Side-chain changes in a minibinder against a Eubacteriales methyltransferase

The target was an S-adenosylmethionine-dependent methyltransferase from Eubacteriales, possibly a single domain of it.

Target sequence: MDISYSVKPIGRVRSDDGGFRLELDPAYRPAMAGLEGFGYLNILWWFSGCDDARSRENLVERSPYARGPERLGVFATRSPMRPNPLALSCAAVTRFDPKAGVIGLSYIDAEDGSPLLDLKPYTPSLDRVEDPPLPVWCAHWPRDVESSGDFPWEDEFNF

Starting binder sequence: SRREIAKALVRSARPDFTPAARVGFAAPTFFFFRQGGKNESLYRSLKRQIRFFSPEGTENREELLRLLEELRDS

Co-folded model of the target and the binder:
Amino acid sequence: MDISYSVKPIGRVRSDDGGFRLELDPAYRPAMAGLEGFGYLNILWWFSGCDDARSRENLVERSPYARGPERLGVFATRSPMRPNPLALSCAAVTRFDPKAGVIGLSYIDAEDGSPLLDLKPYTPSLDRVEDPPLPVWCAHWPRDVESSGDFPWEDEFNF
Amino acid sequence: SRREIAKALVRSARPDFTPAARVGFAAPTFFFFRQGGKNESLYRSLKRQIRFFSPEGTENREELLRLLEELRDS
Repeated sequence: MDISYSVKPIGRVRSDDGGFRLELDPAYRPAMAGLEGFGYLNILWWFSGCDDARSRENLVERSPYARGPERLGVFATRSPMRPNPLALSCAAVTRFDPKAGVIGLSYIDAEDGSPLLDLKPYTPSLDRVEDPPLPVWCAHWPRDVESSGDFPWEDEFNF
Repeated sequence: SRREIAKALVRSARPDFTPAARVGFAAPTFFFFRQGGKNESLYRSLKRQIRFFSPEGTENREELLRLLEELRDS
């Protein structure tokens, strides 16, 4: 499987003193039609800081979670050190300005200036799975974002 | 220890950060620790998040910034 695929950034993720937002390049702003009213987006962006050959060769993390196995493949993690440093974030929309190509967000875990690759609306019909089976080592993790803030992540992460 | 500093930083963010931001702050903090505190881009991102979420002039914001600097200075 030696086929390469190419993507072009459609904008940038901005994270500065004013908060968090997506800035779409002018050519892609027409694609914002109909997006107003969705409260959450699934955002694909690029971990530019992990695009080096060594980072992209990483396939396994050692004991990244408190109750997890000693060896855990990167696809069972959210590590940025992975074959394709593609990031996926689900973020709440706080502002929608299609004329400026701006979508304000309450938070996104991307560094300022990260390439924006794509975005799709979060819809419960596709993105919410009620009571999914999980490995035993993460079955105790919070069931939604709203309850995640009270969880002691400082004791869960070992990486 | 440097790991204990990273844990303290994540723990101390809890009262000021929103649920999503707290989770999103935790993982990069441990990644920053794992890299020996030498990733300038991550440092700036973590510092900016503290300034955005933690109220200016509070003891907790000062503590968060102090812990981040301690984690960096290794």

All structures and effects on binding were computed rather than measured.

(1) The first mutant introduced P19→N, F30→V and Q49→F into the starting binder. P19 had touched target V145 and E146, F30 had rested on target E154, F157 and F159, and Q49 had hydrogen-bonded to target Y107. Predicted binding was weaker than that of the start, which remained the running best. N19 bonded to the target's E146 backbone, V30 fell short of target E154, and F49 met target F20 and Y107 without a hydrogen bond. Losing that bond or the F30 ring may have been responsible.

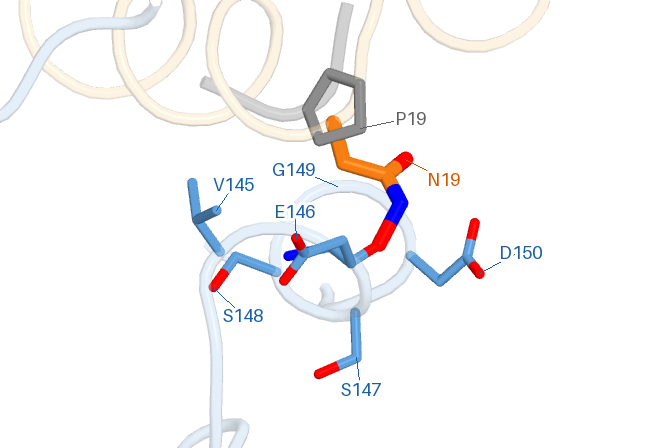
P19→N beside target V145 to D150, with the old side chain gray, the new one orange and target residues blue. Throughout, dashed lines are the polar contacts of just the one model drawn; only those that persist from model to model count as bonds in the text.

(2) The next changes were D16→N, R22→M and L42→D. Binder D16 had no stable contact, R22 engaged target G149, F151 and E154, and L42 grazed target E111. In this mutant, the modelled hold on the target was weaker. N16 stayed free, M22 kept only target G149, and D42 lay near the like-charged target E111. Repulsion between these acids was a plausible cause, perhaps compounded by losing arginine's polar contacts.

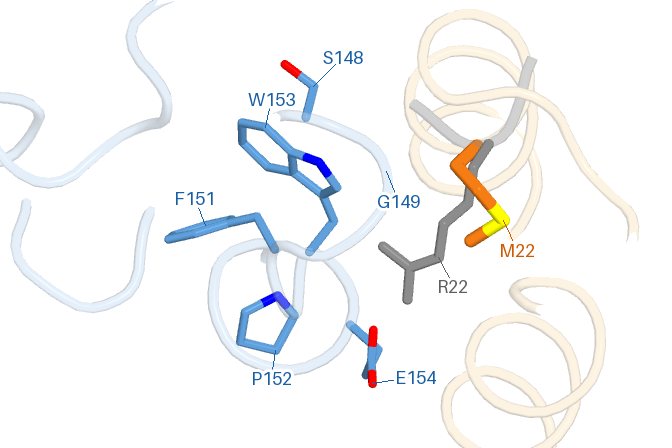
R22→M near target G149, F151 and E154.

(3) S12→A, R22→Q and F31→W were combined. Binder S12 had no lasting partner, R22 formed a salt bridge with target E154, and F31 lay against target P80 and M81. The binder bearing these changes far outperformed the running best in the predictions and replaced it. W31 spread across target E61 and T77 to P80, while A12 stayed free and Q22 touched only target G149. The broad indole ring probably drove the gain, although it was not tested alone.

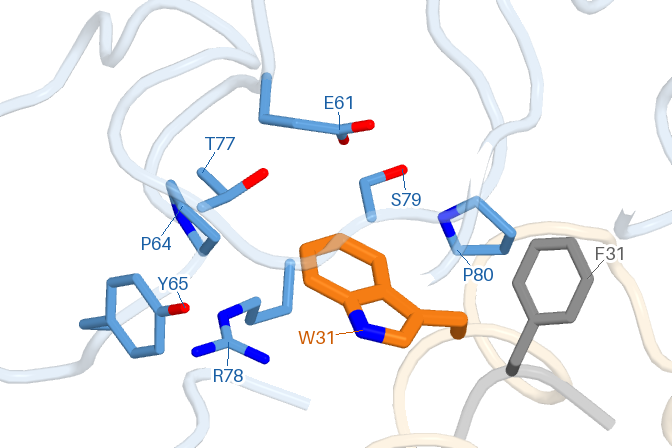
F31→W with target E61 and T77 to P80.

(4) The new running best received A6→W and R34→F. A6 had touched target F159, and R34 had hydrogen-bonded to the target backbone at R62, S63 and N158. Modelling suggested that the binder lost much of its affinity. W6 only brushed target F159, and F34 found no stable partner. Phenylalanine cannot replace arginine's hydrogen bonds, and tryptophan may have been too bulky for position 6.

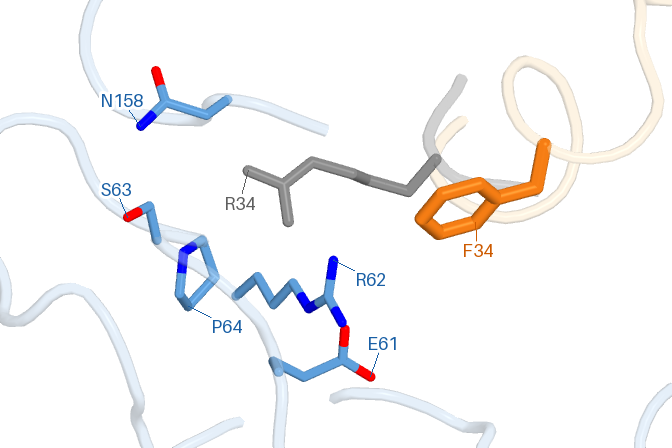
R34→F near target R62, S63 and N158.

(5) This mutant carried A26→L, A27→S and S41→R. The alanines had contacted target W153 and F157, respectively, and S41 had hydrogen-bonded to target E111. Computed binding was far weaker than that of the running best. L26 added target F157 and R41 formed a salt bridge with target E111, but S27 left target F157. Binder N39 and L42 also lost target G49 and F47. The larger side chains may have disturbed a close fit, and serine may have suited the aromatic surface poorly.

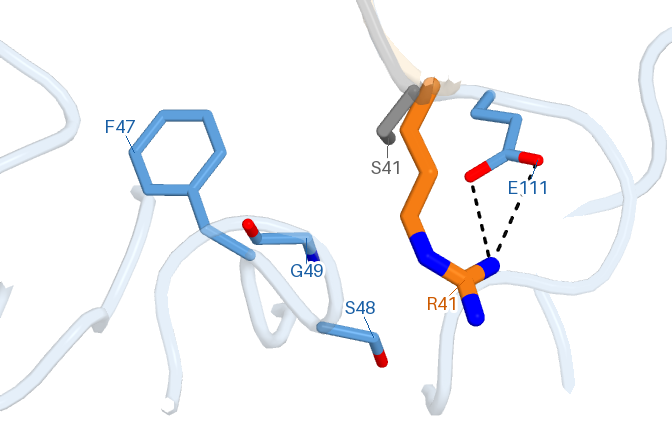
S41→R beside target F47, G49 and E111.

(6) P19→K, F33→I and R34→N followed. P19 had touched target G149, F33 had leaned on target F159, and R34 had bonded to the target backbone. The predicted hold on the target was much weaker. K19 paired with target D150, but I33 scarcely reached target F159, and N34 rested on that ring without the backbone bonds. Asparagine was probably too short to substitute for arginine, and the smaller residue at position 33 may have added to the loss.

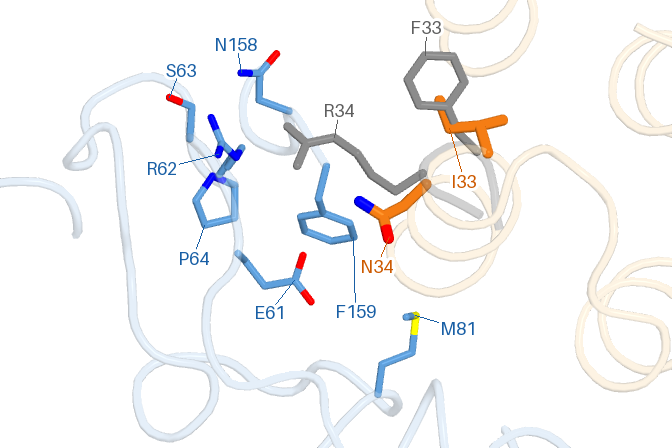
R34→N and F33→I with target R62, S63, N158 and F159.

(7) V10→G was paired with R34→S. V10 had sat against target W153 and E154, and R34 had linked target R62, S63 and N158. This binder was predicted to underperform the running best by a wide margin. It could not be placed reliably on the target, so contacts offered no explanation. Glycine may have loosened the first helix, and serine lacks arginine's reach.

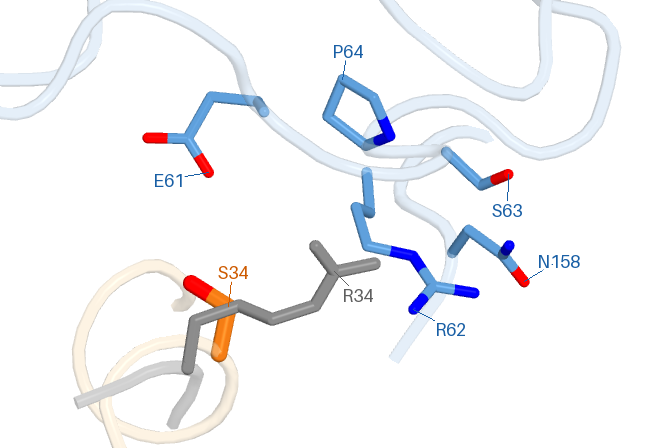
R34→S, laid onto the earlier design's pose, near target R62, S63 and N158.

(8) The changes here were R3→V, F33→Y and R44→D. R3 and F33 had both contacted target F159, and R44 had formed a salt bridge with target E111. Modelling indicated a large loss of affinity. The binder shifted, and none of the new residues held a stable contact. Likely contributors were a looser grip on target F159 and an acid replacing the partner of target E111.

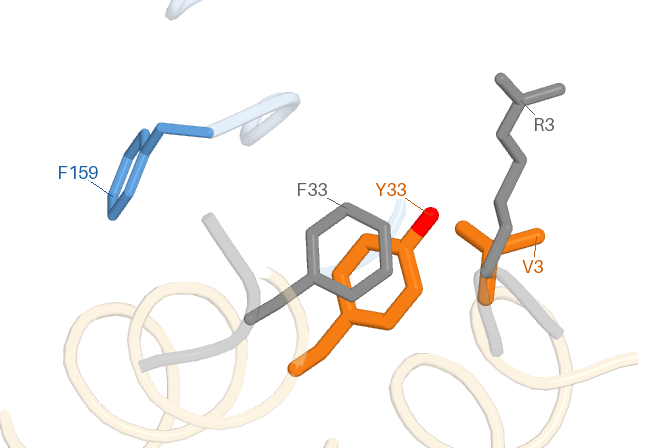
R3→V and F33→Y around target F159.

(9) A21→F, T29→A and R44→L were made together. A21 had touched target Y107, T29 had skimmed target F159, and R44 had paired with target E111. Binding was predicted to be far weaker than that of the running best. F21 and A29 kept similar contacts, whereas L44 only grazed target E111. The missing salt bridge was a plausible cause, although crowding at position 21 could not be excluded.

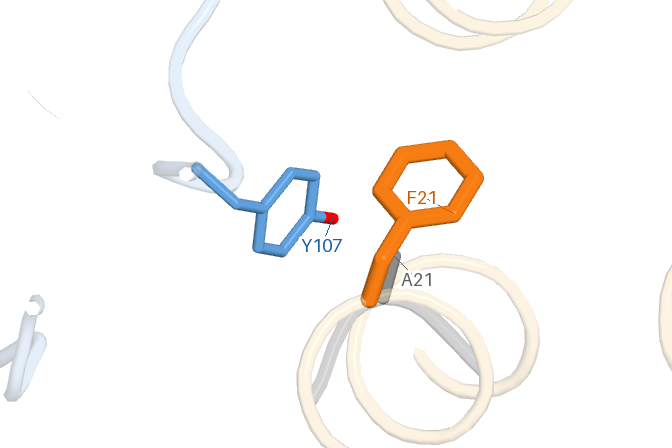
A21→F beside target Y107.

(10) This mutant combined R48→S and F53→R. R48 had engaged target S15 to D17, and F53 had nestled against target F20 and Y107. The computed hold on the target was far weaker. No dependable binding arrangement emerged, leaving the new contacts unknown. A charge facing the target's aromatic patch was a plausible liability, as was the shortening of residue 48.

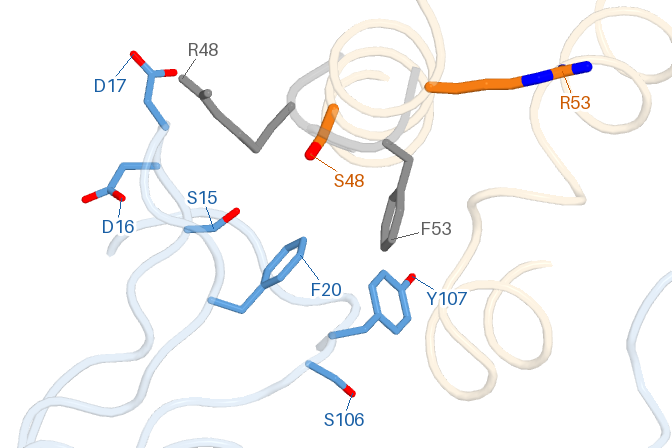
F53→R and R48→S, laid onto the earlier design's pose, with target S15 to D17, F20 and Y107.

(11) G24→M, S41→K and S45→R each enlarged a small binder residue. The G24 backbone had bonded to target Y107, and both serines had contacted target E111. The binder bearing them fell far below the running best in the predictions. Its position was too uncertain to assign contacts. Long side chains may not have fitted here, even with charges complementary to target E111.

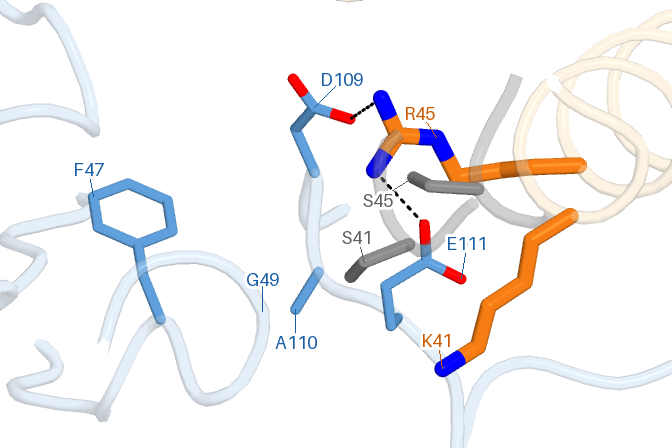
S45→R and S41→K near target F47, D109 and E111.

(12) F25→L and P28→M were introduced in the binder's second helix. F25 had brushed target Y107, and P28 had no stable contact. Modelling suggested that the binder gained affinity, and it became the running best. L25 still only brushed target Y107, while M28 reached target D109. The bond from binder G24 to target Y107 was lost. Added packing or relief of proline's strain on the helix may have helped, but the changes were not separated.

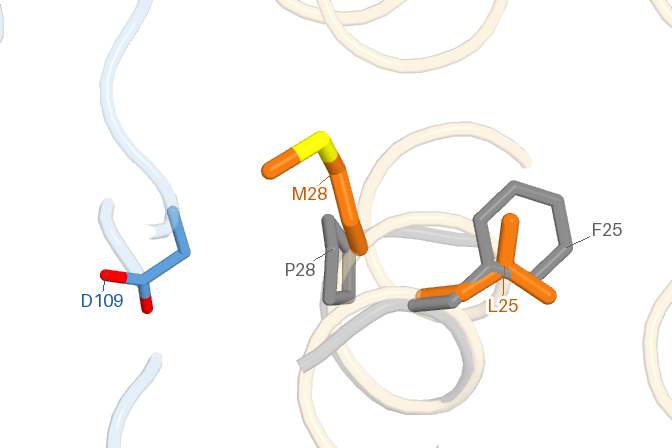
P28→M and F25→L with target D109.

(13) That design received K7→H, P19→K and W31→S. K7 had touched target E154 and F159, P19 target E146, and W31 target E61 and T77 to P80. Expected binding was weaker than that of the running best. H7 bonded to target D155 and K19 paired with target D150, but S31 retained only target P80. The new polar contacts apparently did not make up for the lost indole surface.

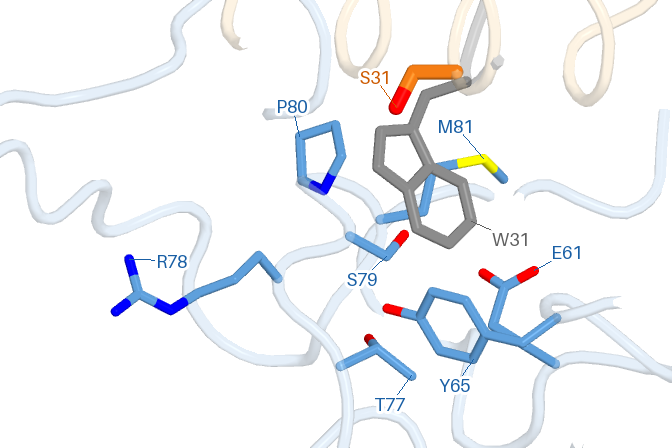
W31→S beside target E61 and T77 to M81.

(14) R48→M was combined with F52→H. R48 had contacted target S15 and D16 and formed a salt bridge with target D17, while F52 had covered target G19 and F20. The predicted hold was essentially unchanged, and the running best was kept. M48 still lay along target S15 and D16, and H52 against target F20. Packing by a long side chain therefore seemed sufficient at position 48, without the charge.

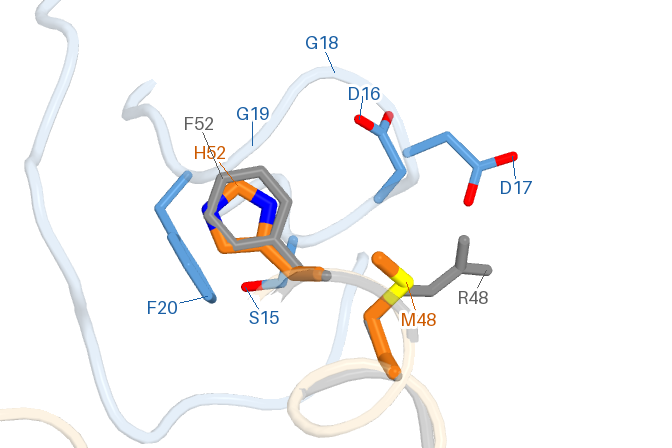
R48→M and F52→H along target S15 to F20.

(15) R14→I, A21→G and F53→A came next. R14 had bonded to the target backbone at G149 and F151 and paired with target E154. A21 had touched target Y107, and F53 target F20 and Y107. This binder was predicted to underperform the running best. I14 and G21 made only glancing contacts, and A53 had none that lasted. Lost polar bonds and lost aromatic packing could each have contributed.

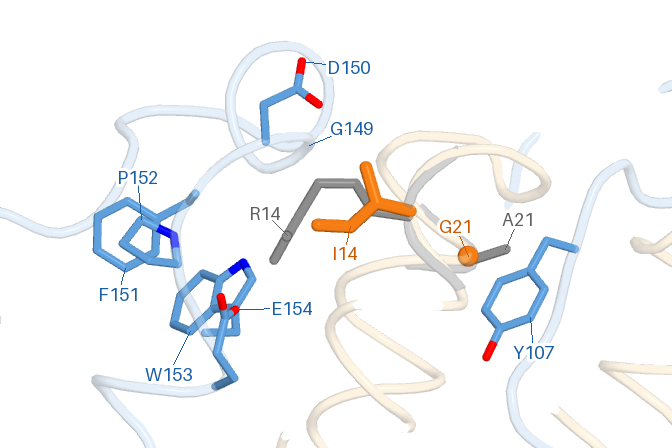
R14→I and A21→G with target Y107 and G149 to E154.

(16) P19→Q and A27→V altered binder residues that had touched target E146 and F157, respectively. Modelling suggested that the binder retained about the same affinity, and the changes were not adopted. Q19 hydrogen-bonded along target S148 to D150, and V27 kept target F157, but binder M28 and W31 lost target D109 and T77. Those losses, or the cost of displacing water, may have offset the new bonds.

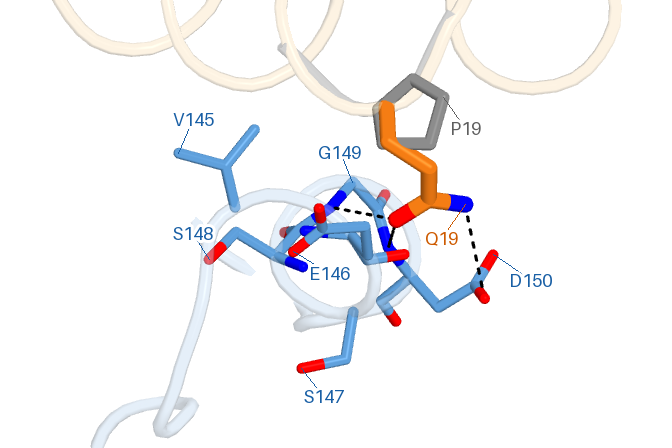
P19→Q beside target V145 to D150.

The best design overall was mutant 12, which carried S12→A, R22→Q, F25→L, P28→M and F31→W. Its predicted binding was far better than that of the start, and its interface was modelled with confidence.

Final binder sequence: SRREIAKALVRAARPDFTPAAQVGLAAMTFWFFRQGGKNESLYRSLKRQIRFFSPEGTENREELLRLLEELRDS

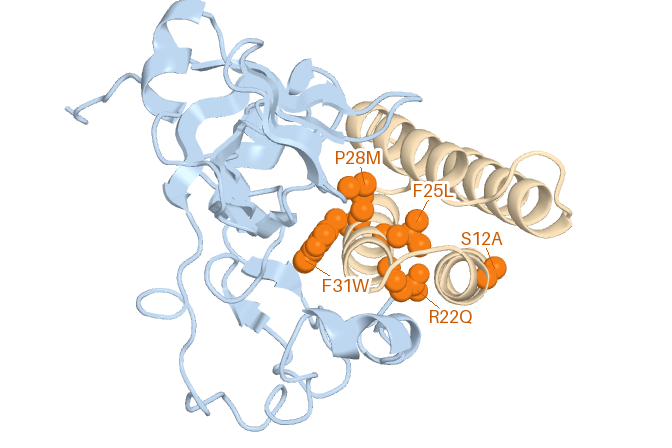
The final complex, with the target pale blue, the binder pale orange and side chains differing from the start as orange spheres.

Because every mutant combined changes, preferences at single positions remained inferences. The predictions favored tryptophan at binder position 31, against target E61 and T77 to P80, and methionine over proline at 28, accompanied by leucine at 25. They favored arginine at 34 for reaching the target backbone, and at 3, 14 and 44 for engaging target F159, E154 and E111. Phenylalanine suited binder positions 30 and 33, beside target F159, and position 53, against target F20 and Y107.

Binder positions 19, 48 and 52 tolerated some substitution, as did 27 with a small nonpolar residue. The predictions disfavored bulk at the close-fitting binder positions 6, 21, 24, 26, 41 and 45, acids facing target E111, and trimming of the main aromatic and arginine contacts. Extra hydrogen bonds or salt bridges did not reliably improve predicted binding.